# Recognizing a mixed surface on a Bacillales antibiotic biosynthesis monooxygenase

This site on the antibiotic biosynthesis monooxygenase from Bacillales sets aromatic and aliphatic side chains beside charged and polar ones. A binder has to cover the greasy surface while compensating any polar group that it takes away from water. The binder here is a 69-residue miniprotein that meets the target with its N-terminal loop and third helix.

Target sequence: MFVKVYQYHIRPESEQELLHIQQKAGGIYRNYIEVQTTFLQNKEDKTLWTEISSFQSEEDYHKLLPLINKDPRIQDLYRRFEFLLISGIKEESYYKKDENQGGAKSD

Starting binder: MIPPEFFSKEDREIIRRLLQAIERGELDPEEAFEEFMRERKGGPLPPEAEEFLRKYFREAYERALRRRQ

All structures and outcomes described here come from computation, and none has been measured in the laboratory. Each mutant is made from and compared with the incumbent, the best design so far, which is initially the starting binder.

## The N-terminal loop and the face of helix 3

With P4T, computed binding goes down. The loop proline rests against target Y78, whereas the threonine mutant cannot be placed reliably. Proline may supply both a nonpolar contact and a stiff backbone, and it is retained.

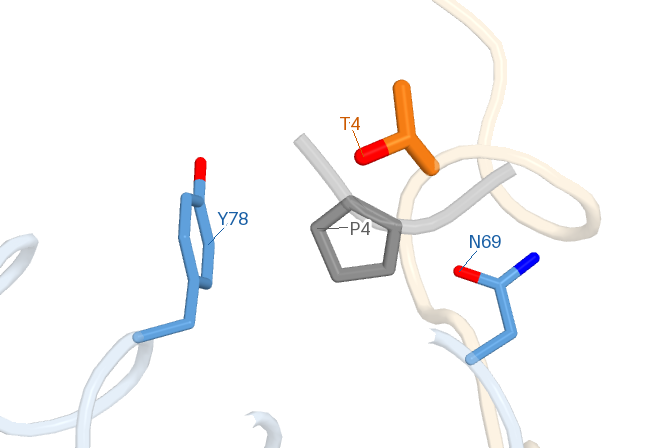
P4T overlaid on the incumbent's pose, with the old side chain in gray, the new one in orange, and target N69 and Y78 in blue. Throughout, dashed lines are the polar contacts of just the one model drawn; the description keeps to bonds found in a majority of the models.

R63Y, in helix 3, also lowers computed binding. The arginine lies against target F83, but with tyrosine the complex becomes uncertain. A rigid ring may fit poorly where a flexible chain can adjust.

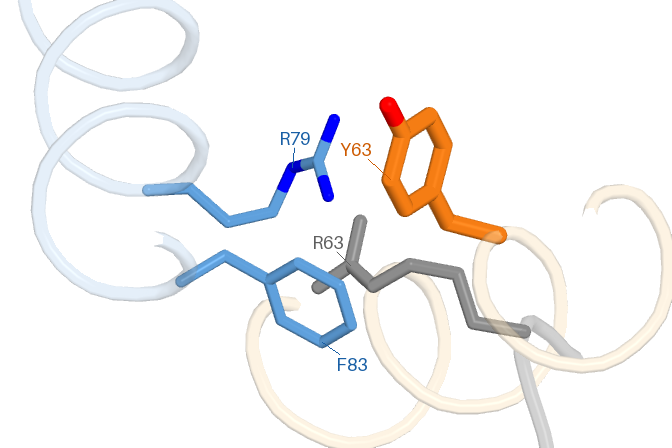
R63Y beside target R79 and F83.

R63M leaves computed binding about the same. Methionine keeps the contact with target F83, which binder Y56, E59 and A60 now touch as well. This suggests that a flexible chain matters more here than a positive charge. The added contacts bring no clear advantage, so the incumbent stands.

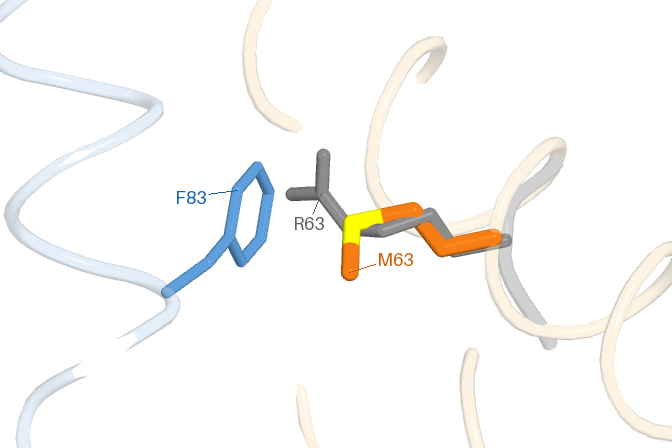
R63M with target F83.

Computed binding falls with the loop change E5R. The glutamate touches target L65, and its backbone forms a hydrogen bond with target N69. The arginine mutant has no dependable placement, so it is unclear whether reversed charge or altered shape is responsible.

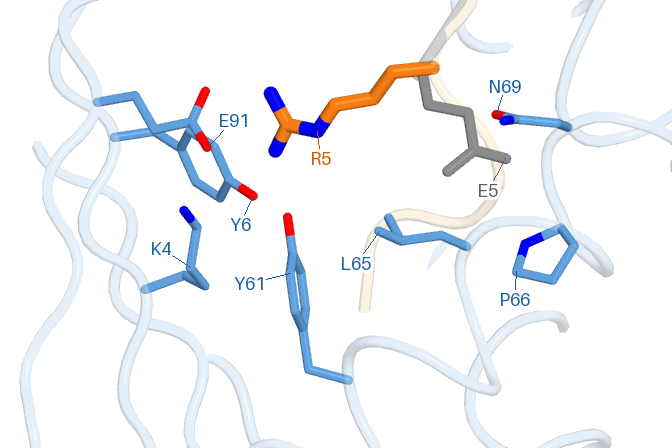
E5R overlaid on the incumbent's pose, with target residues including L65, P66 and N69.

Y56D, in helix 3, sends computed binding down. Tyrosine lies against target R79 and E82 and makes a hydrogen bond to the latter, while the mutant finds no convincing fit. Aspartate is probably too short to cover that surface, and its charge may repel E82.

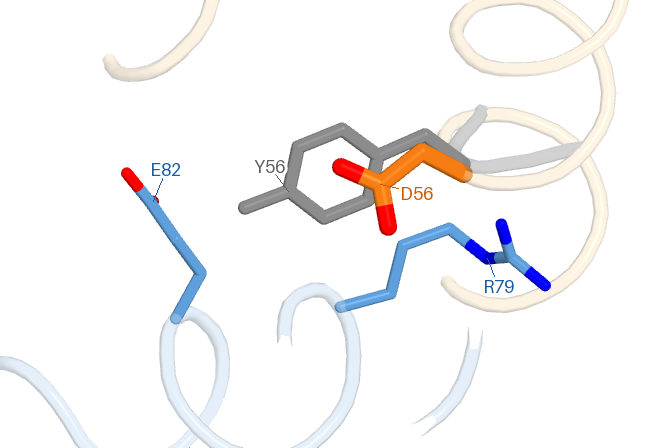
Y56D overlaid on the incumbent's pose, near target R79 and E82.

## Helix 1 and the charges around target R79

For R12M, computed binding goes down. This helix 1 arginine has no persistent contact with the target in the incumbent, yet replacing it leaves the binding mode in doubt. The incumbent's contacts do not explain the loss.

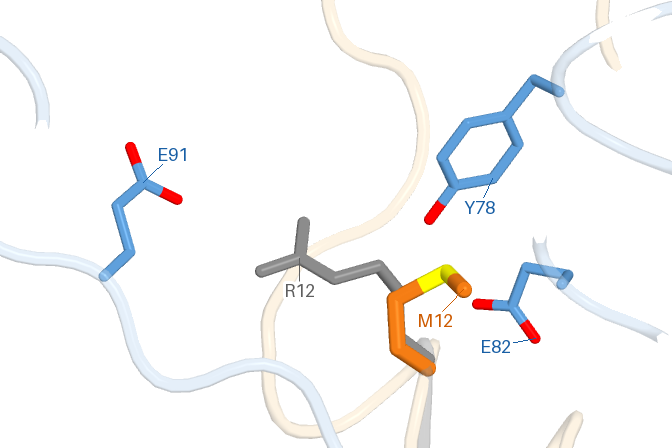
R12M overlaid on the incumbent's pose, with target Y78, E82 and E91.

E59Y likewise reduces computed binding. The helix 3 glutamate sits near the like charge of target D76, but it also leans on target R79 and forms a salt bridge with it. Tyrosine gives no reliable complex, which suggests that the bridge may be worth more than relief from the repulsion.

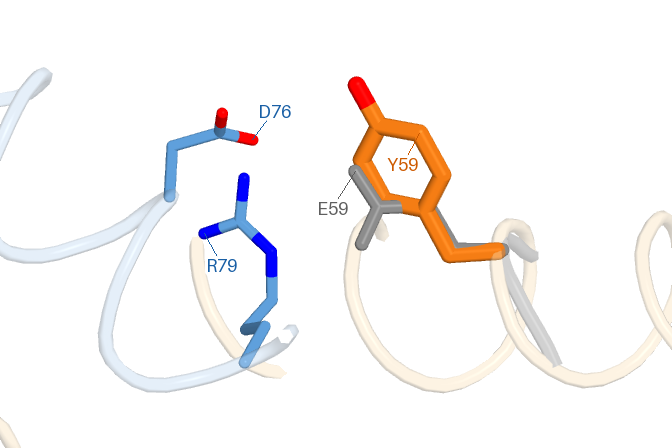
E59Y overlaid on the incumbent's pose, with target D76 and R79.

A helical turn away, K55D takes computed binding down too. Lysine lies against target R79 despite their shared charge. Aspartate might seem the more natural partner, but the mutant's position is unresolved, possibly because the long hydrocarbon stem of lysine is what makes the contact useful.

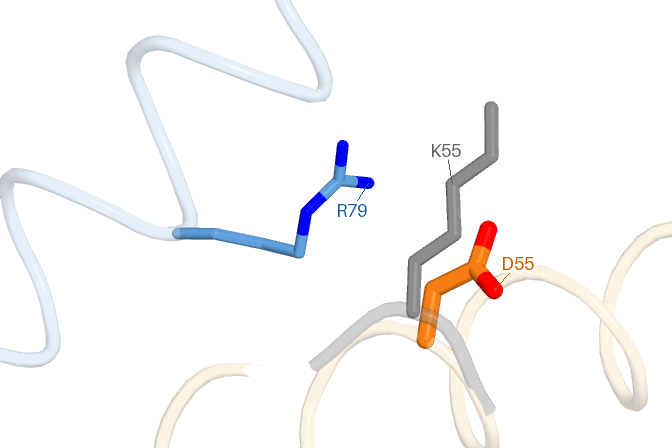
K55D next to target R79.

## The pocket around the binder's N-terminus

Computed binding drops with M1W. Methionine nestles among target A25, I74, L77, Y78 and F81, with a backbone hydrogen bond to target E51. No trustworthy arrangement emerges for tryptophan, whose broad ring system may not fit this largely nonpolar pocket.

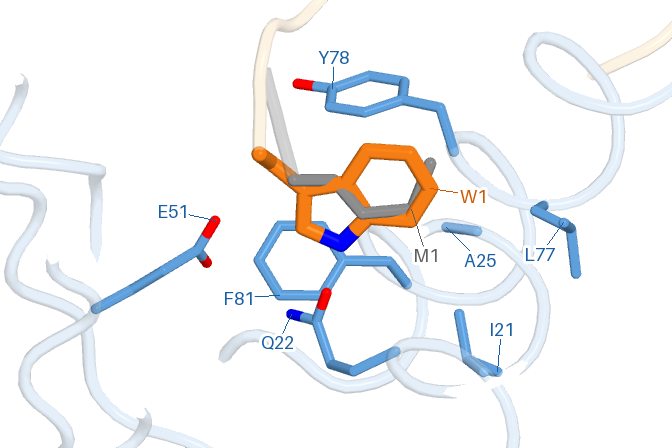
M1W among target I21, Q22, A25, E51, L77, Y78 and F81.

M1H also brings computed binding down. The well-defined pocket contacts of methionine again give way to an uncertain complex. Histidine is smaller than tryptophan but is rigid and polar, so the pocket may select for shape and greasiness as well as size.

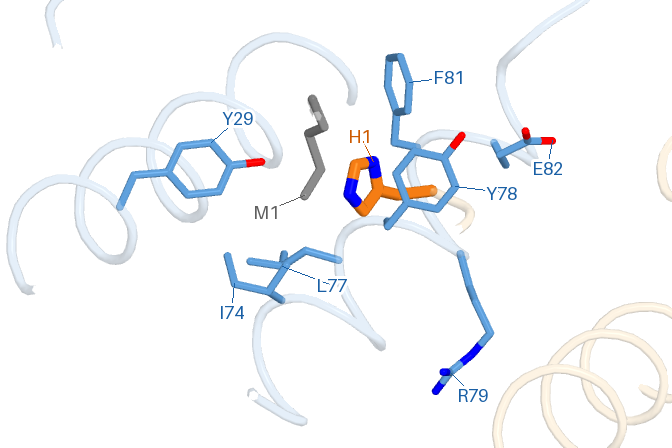
M1H overlaid on the incumbent's pose, with target residues including I74, L77, Y78 and F81.

## Along helices 1 and 3

With R16Y, in helix 1, computed binding declines. The arginine has no stable partner on the target in the incumbent, and the mutant cannot be positioned with confidence. The contacts offer no explanation.

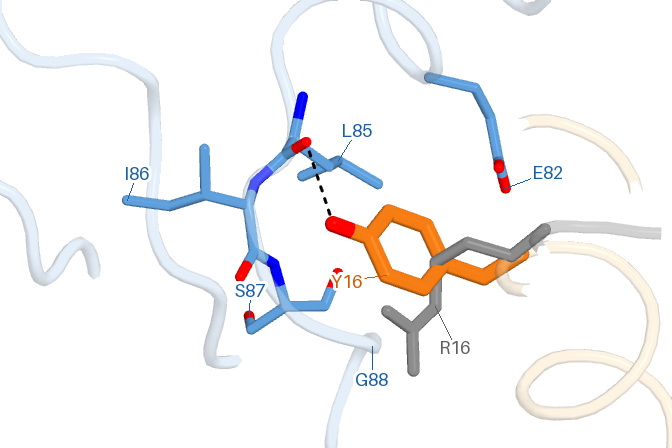
R16Y with target E82, L85, I86, S87 and G88.

F52R, in helix 3, lowers computed binding. Phenylalanine rests on target Q75 and R79, whereas the arginine mutant has no settled fit. Losing the flat ring and bringing a positive charge near R79 could both contribute.

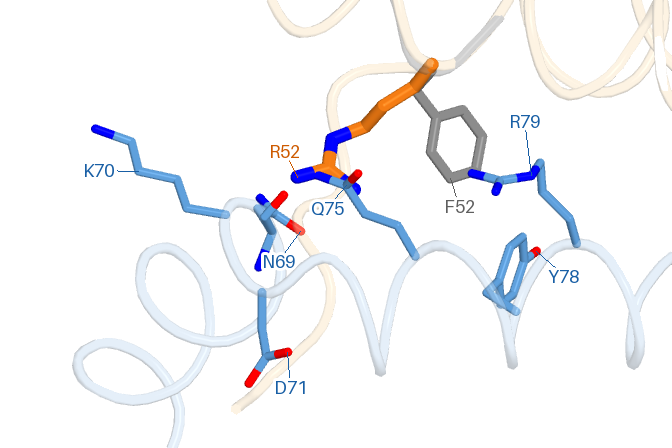
F52R overlaid on the incumbent's pose, with target residues including Q75, Y78 and R79.

Computed binding holds roughly level with E23W. The helix 1 glutamate only grazes target F83, while tryptophan settles against it. Binder R12 also gains a salt bridge to target E91, and binder R16 a hydrogen bond to the backbone of target S87. These additions yield no clear predicted benefit, and the change is not kept.

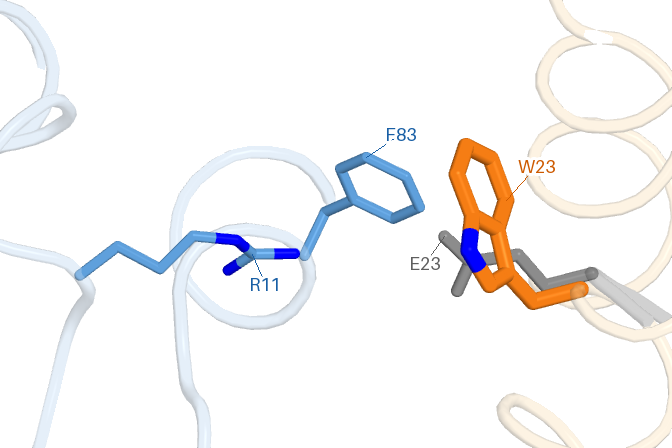
E23W with target R11 and F83.

## The loop beside target N69

E5Y makes little difference to computed binding. Tyrosine preserves the contact with target L65 and the backbone hydrogen bond to target N69, and it also lies against P66 and N69 of the target. Binder R12 gains a salt bridge to target E91, but binder F6 loses its contact with N69. Gains and losses may cancel, and the incumbent stays.

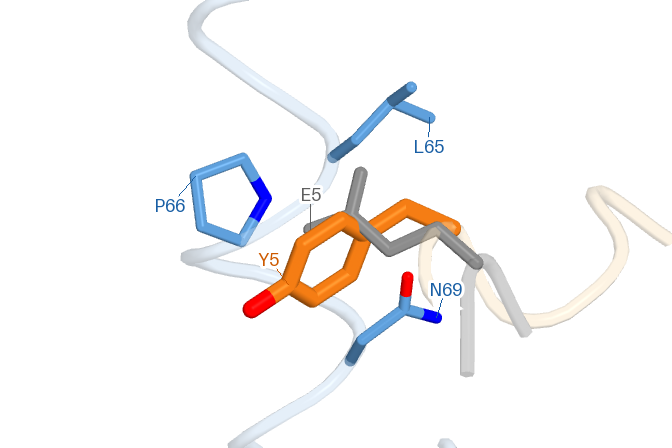
E5Y with target L65, P66 and N69.

At the neighboring position, F6T makes computed binding go down. The phenylalanine touches target N69, while the threonine mutant lacks a well-defined binding mode. A short, branched side chain may be unable to cover the same surface. The starting binder remains the incumbent.

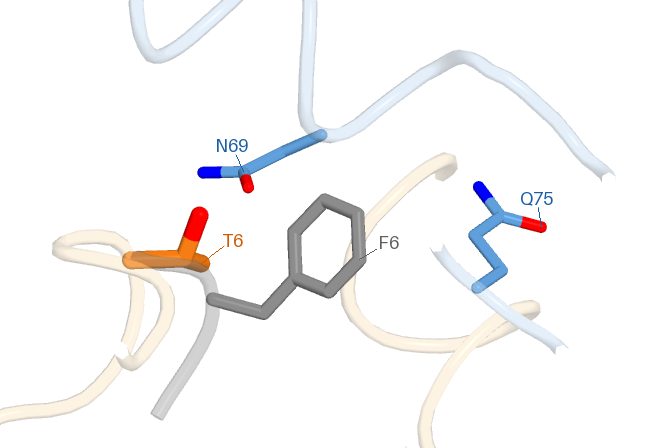
F6T near target N69 and Q75.

## Helix 3 opposite target E82 and F83

With Y56F, computed binding goes up by a large margin. Removing the hydroxyl gives up the hydrogen bond to target E82, but the ring still lies against target R79 and E82 and now reaches F83. Binder E59 and A60 also come into contact with target F83.

A plausible reading is that the hydroxyl costs more to take out of water than its hydrogen bond repays, while the ring, which Y56D lacks, provides the useful surface. The new F83 contacts are unlikely to be the whole explanation, because R63M produces them too without a clear gain. This mutant becomes the incumbent.

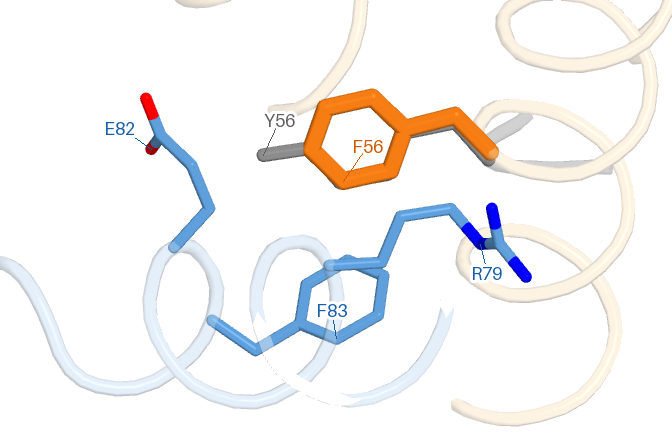
Y56F with target R79, E82 and F83.

## Nonpolar side chains of the N-terminal loop

Made on the new incumbent, M1I lowers computed binding. Like methionine, isoleucine touches target A25, L77, Y78 and F81 and forms a backbone hydrogen bond to target E51. It adds another to target Q22, and binder F52 gains contact with target Y78. These contacts do not account for the decline, though a branched side chain may fit the pocket less comfortably. Methionine stays.

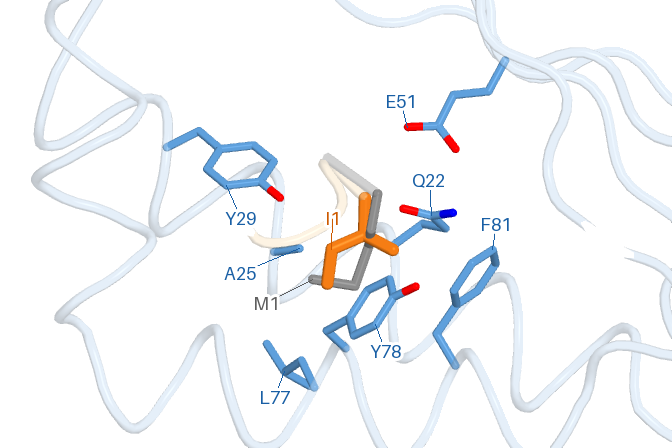
M1I among target Q22, A25, Y29, E51, L77, Y78 and F81.

F6W raises computed binding. Tryptophan rests on target N69 as phenylalanine does, and binder E5 now lies against that residue too. Taken with F6T, this suggests that a broad aromatic face suits the surface around the asparagine's flat amide. The change is carried forward.

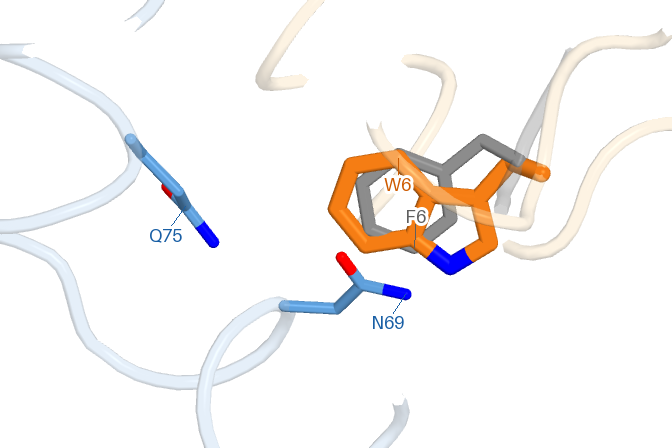
F6W near target N69 and Q75.

## The interface as a whole

The best design overall combines Y56F and F6W, and its computed binding is far above that of the starting binder.

Final binder: MIPPEWFSKEDREIIRRLLQAIERGELDPEEAFEEFMRERKGGPLPPEAEEFLRKFFREAYERALRRRQ

Its interface is predicted with confidence and includes helix 1. Binder R12 forms a salt bridge with target E91. Binder R16 forms one with target E82, touches target L85 and S87, and makes a hydrogen bond to the S87 backbone. Such roles might bear on the losses with R12M and R16Y, although neither arginine has a steady contact in the starting complex.

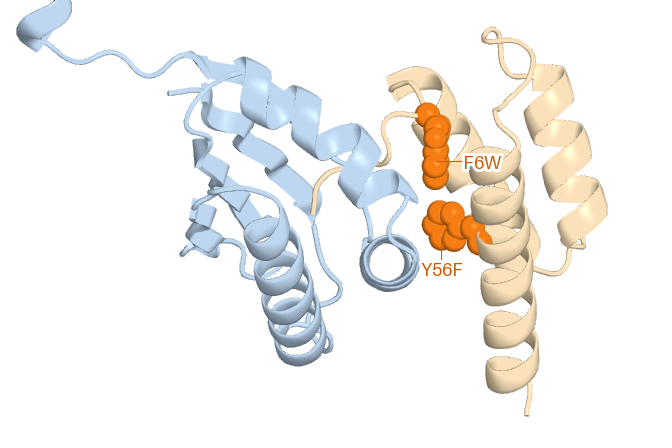
The final complex, with the target in pale blue, the binder in pale orange, and the side chains changed by F6W and Y56F as orange spheres.

In the binder's loop, the predictions favor a flexible, unbranched methionine at position 1 for the nonpolar pocket, proline at 4 against target Y78, and a large aromatic at 6 beside target N69. On helix 3 they favor phenylalanine at 52 and especially at 56, with lysine at 55 and glutamate at 59, all gathered around target R79. The arginines at binder positions 12 and 16 are best kept.

There is some latitude elsewhere in the binder: glutamate or tyrosine at 5, glutamate or tryptophan at 23, and arginine or methionine at 63. The predictions disfavor rings or isoleucine at 1, threonine at 4 or 6, arginine at 5 or 52, aspartate at 55 or 56, and tyrosine at 59 or 63. Across this site, they appear to reward well-fitted nonpolar surface more reliably than an added hydrogen bond or contact.